Q: The target is TsaE, a tRNA threonylcarbamoyladenosine biosynthesis protein from Pseudomonadota.

Target sequence: MKNIRKRYSNQEVIYNSLDEDQFGALASKIAKEWHFQSKSNLVIGLEGALGSGKTTWVRGMLAGLGYEGRVPSPTYTIVEQYELEGLSVMHLDLYRLPESNRLQERQLSEFEALGVREWMSKDEVWLIGEWPSRSPQFIACVDIWINFEFQESSKRRVILSEATTIGQDFLKLLS

Starting minibinder: MSKLAEEYKESLEKLEELYEEEMEMLRSGKVSYEMDKKIKKIRIEIVDAYEEAEAMLEEEEKR

Predicted starting complex, target first:
């Protein structure tokens, strides 16, 4: 697994001491900047404990992209799709993804069932996955990791790091 | 198992070739969205092959 990842200089962008309003505003600002500056596909992996803000972050990002509707957690639907001007977003929750069958002739990877490969063949699409550890296939495609950590007084830390050349280009836009 | 191991090896070799091509494009200042799609496709194939091999080994141990 480790050998299939391309290694680059590991750079992180860290935001500390974010209250709830700052957390949402940051997600919105980042999504706006990324969409304005790049037409590349993007795969985002969201890491963090339950309640750490993963779905709230996605809601903030979608708001920054101009989406005004409801953003339900995809825990039970597994997939929620959003069609925006010049961008399509797939929001995944991989926690409840069924385990793959281990028998070869009847096996479909859980990843295949979601249609993610077909989705990624399109242009101007973002994939945002919560609980990516349930899908090694998703992990293999991640461009940017976003880690959420609890801090004191209900504050949060957000840590962004690149995993691909595409991810590196997107992180550079935040400087 | 032998066939699966060969497919895994071929996929790794192709991935290395695509990485070299990507680096050349970056030196020329181009962003290649098509190259990114190719790399991710091969990465997924490698993971699929690895999981299939693990499942086969686990079945053999149960017997």

A: Every structure and binding effect discussed here is a computer prediction, not a measurement.

Q: What happens when the binder takes L15I, E22A and K40E together?

A: In the first helix, L15 rests on target I4 and E22 hydrogen-bonds to target T165. In the second, K40 lies against target C141 and forms a salt bridge with D143. The variant is less likely to bind, by the model, and has no reliable pose. Placing glutamate beside an aspartate is a plausible cause, though the other substitutions may contribute.

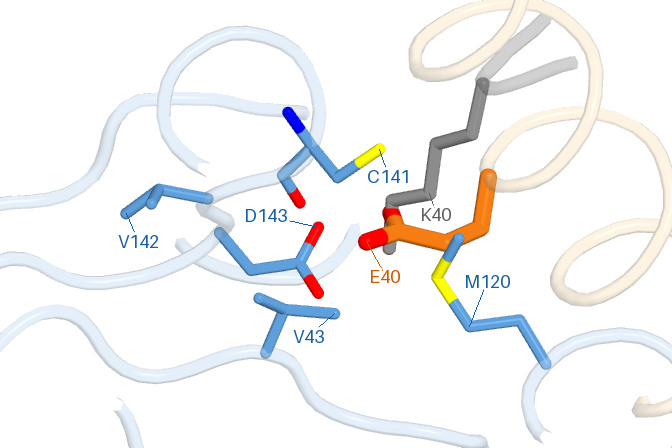
K40E, laid onto the starting pose near target C141 and D143, with the old side chain gray, the new one orange and target residues blue. Dashes in these pictures mark polar contacts in a single prediction; the discussion ignores those that don't recur across predictions.

Q: What about L4R with Y33E?

A: Binder L4 has no lasting target contact, while Y33, in the second helix, leans on target K39 and S40 and hydrogen-bonds to the S40 backbone. The modelled interface deteriorates. No dependable pose emerges, so one can only suspect that a charged glutamate replaces the ring's packing poorly.

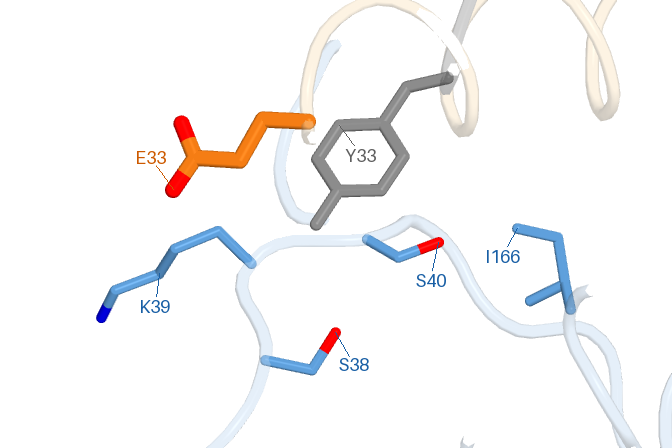
Y33E, laid onto the starting pose beside target K39 and S40.

Q: And K40H with Y50I?

A: Binder K40 pairs with target D143, and Y50, further along that helix, has no steady partner. The modelled interaction gets weaker, leaving the binder's placement uncertain. Histidine is shorter than lysine and mostly uncharged, so it probably cannot keep the salt bridge, but its effect is not separated from Y50I.

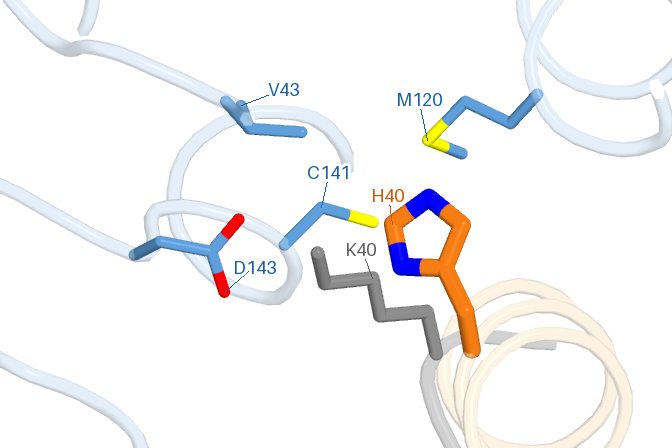
K40H, laid onto the starting pose near target C141 and D143.

Q: How do I46L and V47L fare?

A: These second-helix neighbors make packing contacts, I46 with target I4 and V47 with target P136 and Q137. By the model, binding becomes less likely, and no pose can be trusted. Both positions stay hydrophobic, which suggests that side-chain shape matters at one or both.

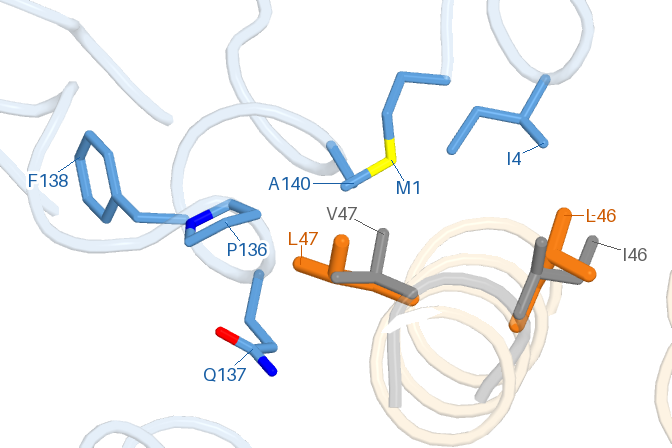
I46L and V47L, laid onto the starting pose near target I4, P136 and Q137.

Q: What do E22A, L26W and D36P do?

A: Binder E22 and L26 both touch target T165, while D36 sits against target I166, near the like-charged D143. The modelled interface deteriorates, with no convincing pose. Proline could disrupt the start of the second helix, or tryptophan could be too bulky; this variant cannot tell them apart.

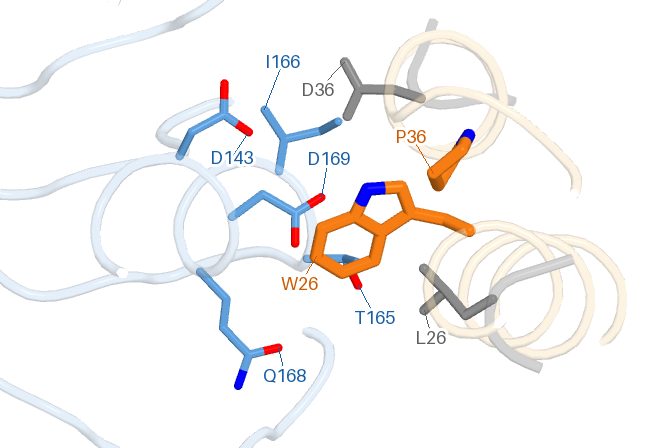
L26W and D36P, laid onto the starting pose near target D143, T165 and I166.

Q: What about K37P alone?

A: K37, in the binder's second helix, hydrogen-bonds to the backbone of target S121 and K122 and forms a salt bridge with D123. This variant is less likely to bind, by the model, and finds no settled pose. Proline cannot supply those bonds and lacks the backbone NH a helix uses, so both losses probably count.

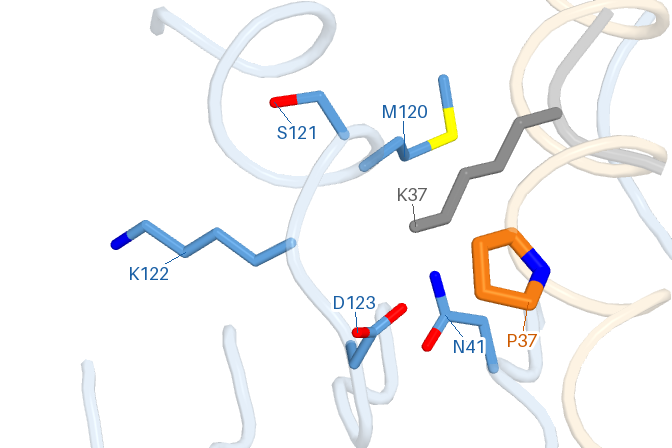
K37P, laid onto the starting pose beside target S121, K122 and D123.

Q: And Y33L?

A: Binder Y33 is the ring against target K39 and S40. The modelled interaction stays about the same, so the starting design remains the incumbent. Leucine settles against target N41 and D123, and binder V31 picks up target I166. These contacts may offset the lost ones, so an aromatic ring seems dispensable here.

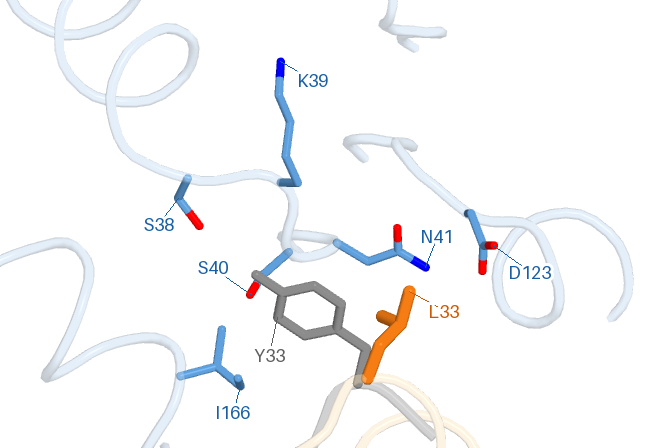
Y33L, with target K39, S40, N41 and D123.

Q: What comes of E22I, D48N and R63K?

A: Binder E22 bonds to target T165, and the terminal R63 has no regular contact. D48, in the second helix, forms a salt bridge with target R117 and a hydrogen bond with Q137, but lies near the acidic E112. The modelled interface improves greatly, and this becomes the incumbent.

The pose shifts. N48 keeps the bond to target Q137 and meets L108, while I22 and K63 have no steady contacts. Binder Y19 now rests on target I4 and A140, and binder E20 bonds to target Y8. A neutral amide plausibly removes repulsion from E112 while preserving hydrogen bonding, though no substitution is tested alone.

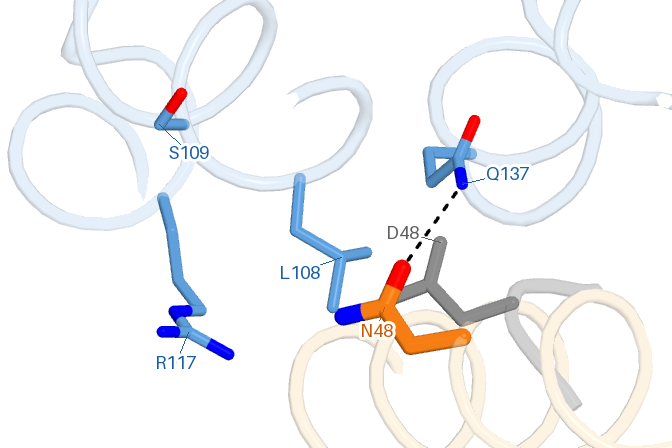
D48N, with target L108, R117 and Q137.

Q: How does Y19R affect that incumbent?

A: Y19, in the binder's first helix, lies across target N3, I4 and A140. The modelled interaction gets much weaker. Arginine touches target M1 and I4 but leaves A140, and binder V47 and Y50 lose their hold on I4. The ring probably organizes a hydrophobic cluster that a flexible, charged chain cannot sustain.

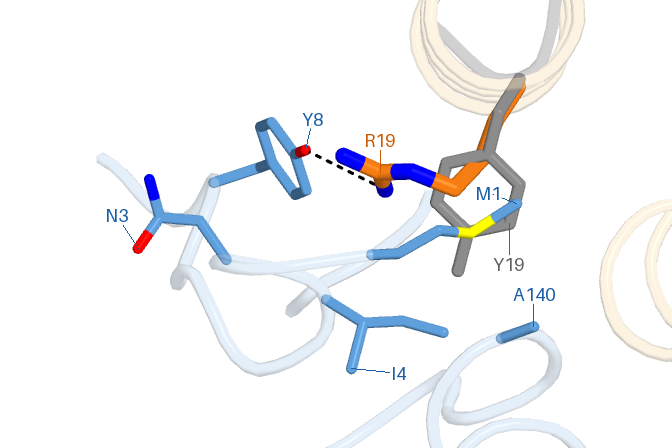
Y19R, with target M1, N3, I4 and A140.

Q: What about E16Y with E58D?

A: Binder E16, in the first helix, touches target K2, and E58, late in the second, forms a salt bridge with target R102. Binding is far less likely, by the model. The pose moves: Y16 lies on target M1 and I4, binder Y19 loses I4 and A140, and D58 has no steady partner. The new ring may displace Y19, although the lost salt bridge could also matter.

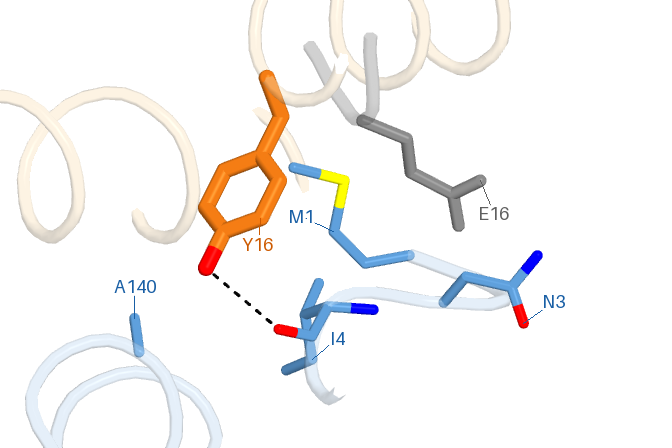
E16Y near target M1, I4 and A140, with the old binder laid onto the new pose.

Q: And E45D with E51L?

A: Both are in the binder's second helix. E45 pairs with target R117 but sits near E112, and E51 hydrogen-bonds to target Q137. The modelled interaction gets stronger, and the incumbent takes both substitutions.

The shorter D45 keeps the salt bridge without crowding E112, and L51 nestles against target I4, S100 and L108. Binder N48 gains a bond to target E112, and binder E52 reaches target L108. Reduced repulsion and added hydrophobic packing may both help.

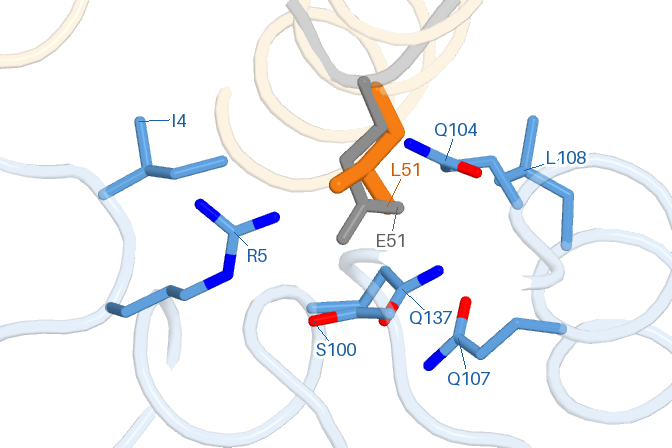
E51L, with target I4, S100, L108 and Q137.

Q: What does K40M do by itself?

A: Binder K40 now lies along target M120 and C141, bonds to the C141 backbone and pairs with D143. The modelled interface deteriorates sharply. Methionine preserves the packing but makes neither polar interaction, which suggests that lysine's charged tip is what this site needs.

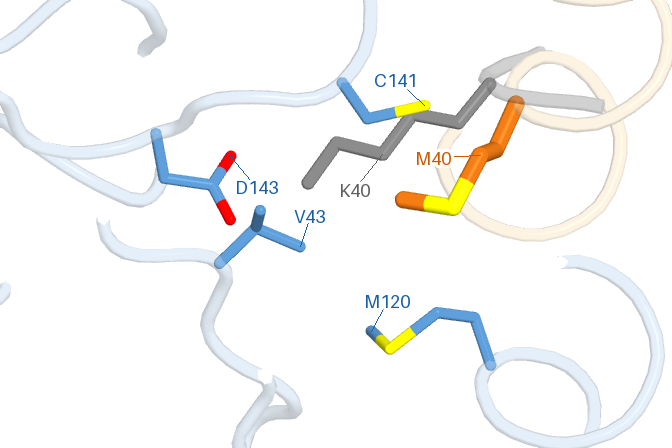
K40M, with target M120, C141 and D143.

Q: And L26I, K40Y and E52L?

A: Binder L26 touches target T164 and bonds through its backbone to T165, K40 holds target D143, and E52 rests on target L108. By the model, this variant is much less likely to bind.

I26 loses the backbone-to-backbone bond, and L52 stays on L108. Y40 fits against target V43, M120 and C141 and hydrogen-bonds to D143. As with methionine, the missing positive charge is a likely cause, though here it is not isolated.

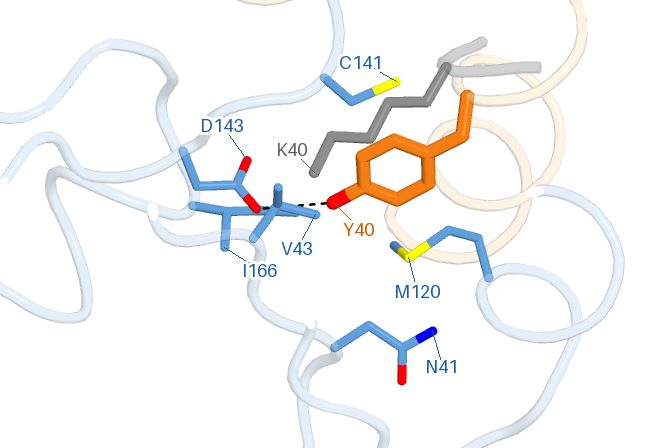
K40Y, with target V43, M120, C141 and D143.

Q: How do K41N and E52I fare?

A: In the binder's second helix, K41 hydrogen-bonds to target S121 and E52 touches target L108. The modelled interaction is essentially unchanged, and the incumbent stays. N41 bonds to target R117 instead, I52 keeps L108, and binder E20 loses target Y8. This looks like an even trade of contacts.

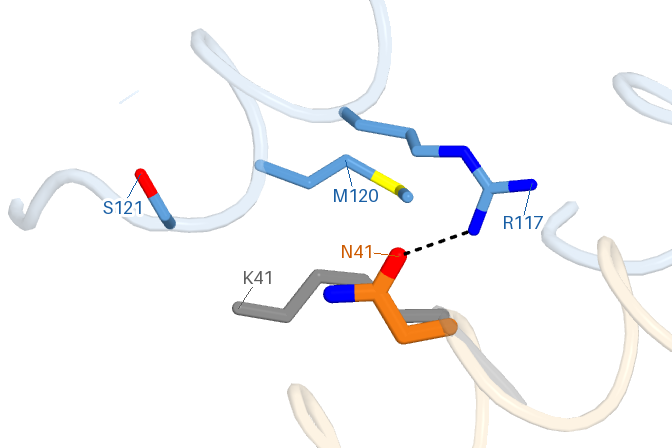
K41N, with target R117 and S121.

Q: What about L18R, E52I and E58K?

A: Binder L18, in the first helix, has no steady target contact, E52 meets target L108, and E58 only grazes target N101 and Q104. The modelled interaction gets far weaker.

R18 finds no partner, I52 keeps L108, and K58 bonds to the target N101 backbone, while binder Y19 loses target I4 and A140. Since E52I was tolerated alongside K41N, the new positive charges are likelier causes. R18 might disturb the binder's own packing, but the contacts do not settle this.

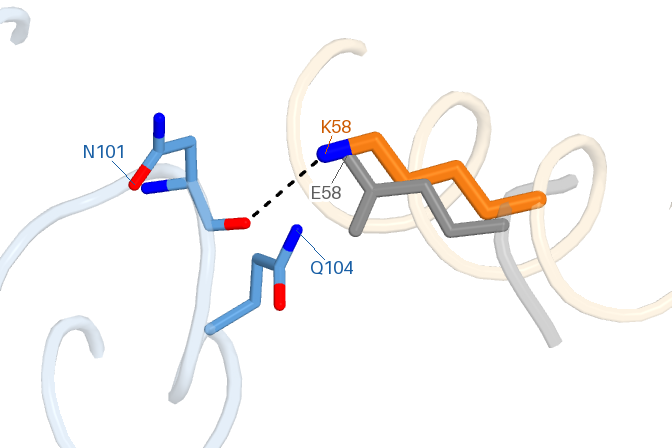
E58K, with target N101 and Q104.

Q: And M23G?

A: M23, in the binder's first helix, presses on target Y8 and A163. The modelled interface improves, making this the incumbent.

Glycine has no steady target contact, and binder E20 loses Y8. However, binder R27 now reaches target A163, and binder Y33 hydrogen-bonds to target N41. Removing bulk may let nearby residues seat better, despite glycine's usual cost in a helix.

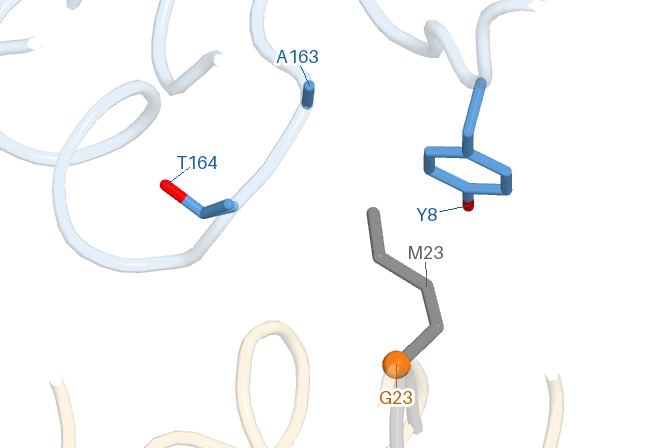
M23G, with target Y8, A163 and T164.

Q: What does S28A change?

A: Binder S28, at the end of the first helix, just brushes target T165. The variant is about as likely to bind, by the model, and is not kept. Alanine makes similarly faint contact, so the hydroxyl seems unimportant. Elsewhere, binder E58 gains a bond to target Q104, while the new R27 and Y33 contacts lapse.

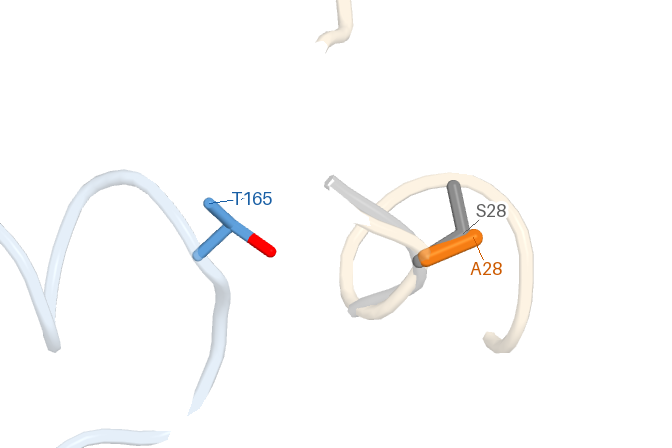
S28A, beside target T165.

Q: And D36T with K38R?

A: Binder D36 touches target I166 near the like-charged D143, while K38, on the same helix, has no lasting contact. The modelled interface holds roughly level, so neither is adopted.

T36 keeps I166 without the repulsion, and R38 remains unengaged. Binder Y33 trades its bond to the target N41 side chain for D123, and binder K37 loses its bond to the target K122 backbone. These changes may cancel out.

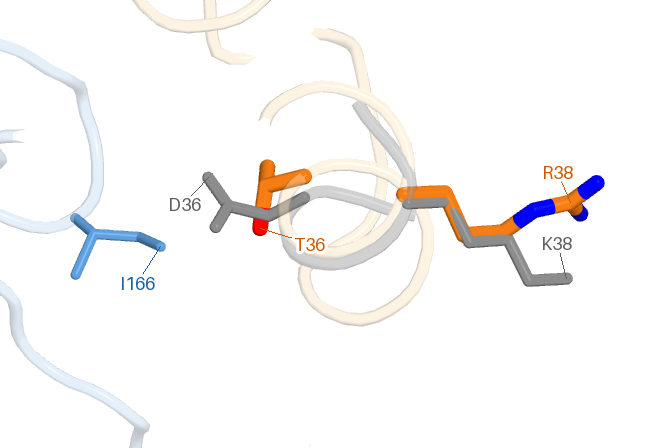
D36T and K38R, with target I166.

Q: What about R27M with D36L?

A: Binder R27, late in the first helix, lies on target Y8 and A163 and bonds through its backbone to T165; D36 touches target I166. The modelled interaction gets weaker, and the incumbent stands.

M27 moves onto target S9, A163 and T164, and L36 keeps I166. Binder positions 26, 27 and 29 lose backbone hydrogen bonds to T165. That loosened grip may explain the result, though neither substitution can be blamed alone.

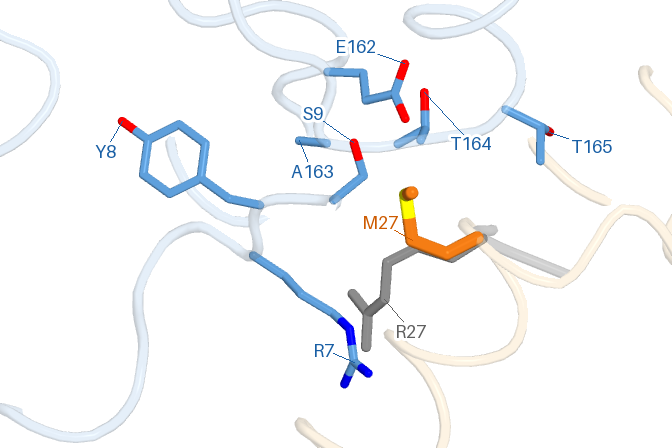
R27M, with target Y8, S9, A163, T164 and T165.

Q: Which design is best overall?

A: The one carrying E22I, M23G, E45D, D48N, E51L and R63K. It is far more likely to bind than the start, by the model, and its predicted interface is confident.

Final sequence: MSKLAEEYKESLEKLEELYEEIGEMLRSGKVSYEMDKKIKKIRIDIVNAYLEAEAMLEEEEKK

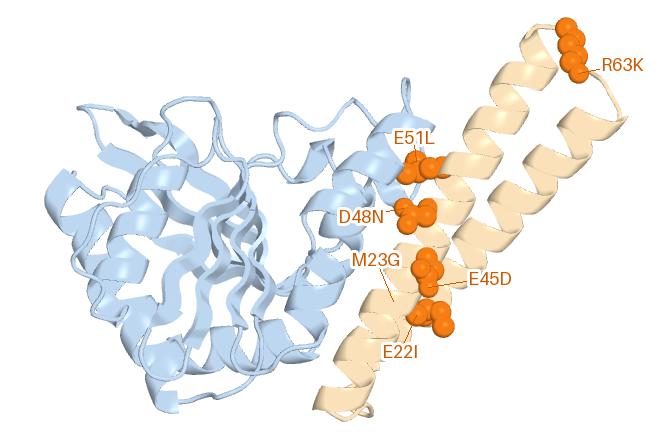
The final complex, with the target pale blue, the binder pale orange and side chains that differ from the start as orange spheres.

Q: What does this target want from a binder?

A: The predictions favor positive charges facing its aspartates: lysine at binder position 40 for target D143, and at 37 for target D123 and the nearby backbone. They also favor a hydrophobic cluster around target I4, built from binder Y19, V47, Y50 and L51. Binder I44 sits centrally against target F111, M120 and C141, and binder R43 bonds to the target A140 backbone, though neither is varied here.

Near target E112 and R117, the favored arrangement is a neutral amide at binder position 48 and a short acid at 45, each supported only in combination with other substitutions. Glycine is preferred to methionine at 23, with the end of the first helix bonded through its backbone to target T165. Binder positions 28, 33, 38, 41 and 52 accept some variation.

The predictions argue against removing the positive charge at binder position 40, putting proline in the second helix, or dislodging binder Y19 from target I4 and A140.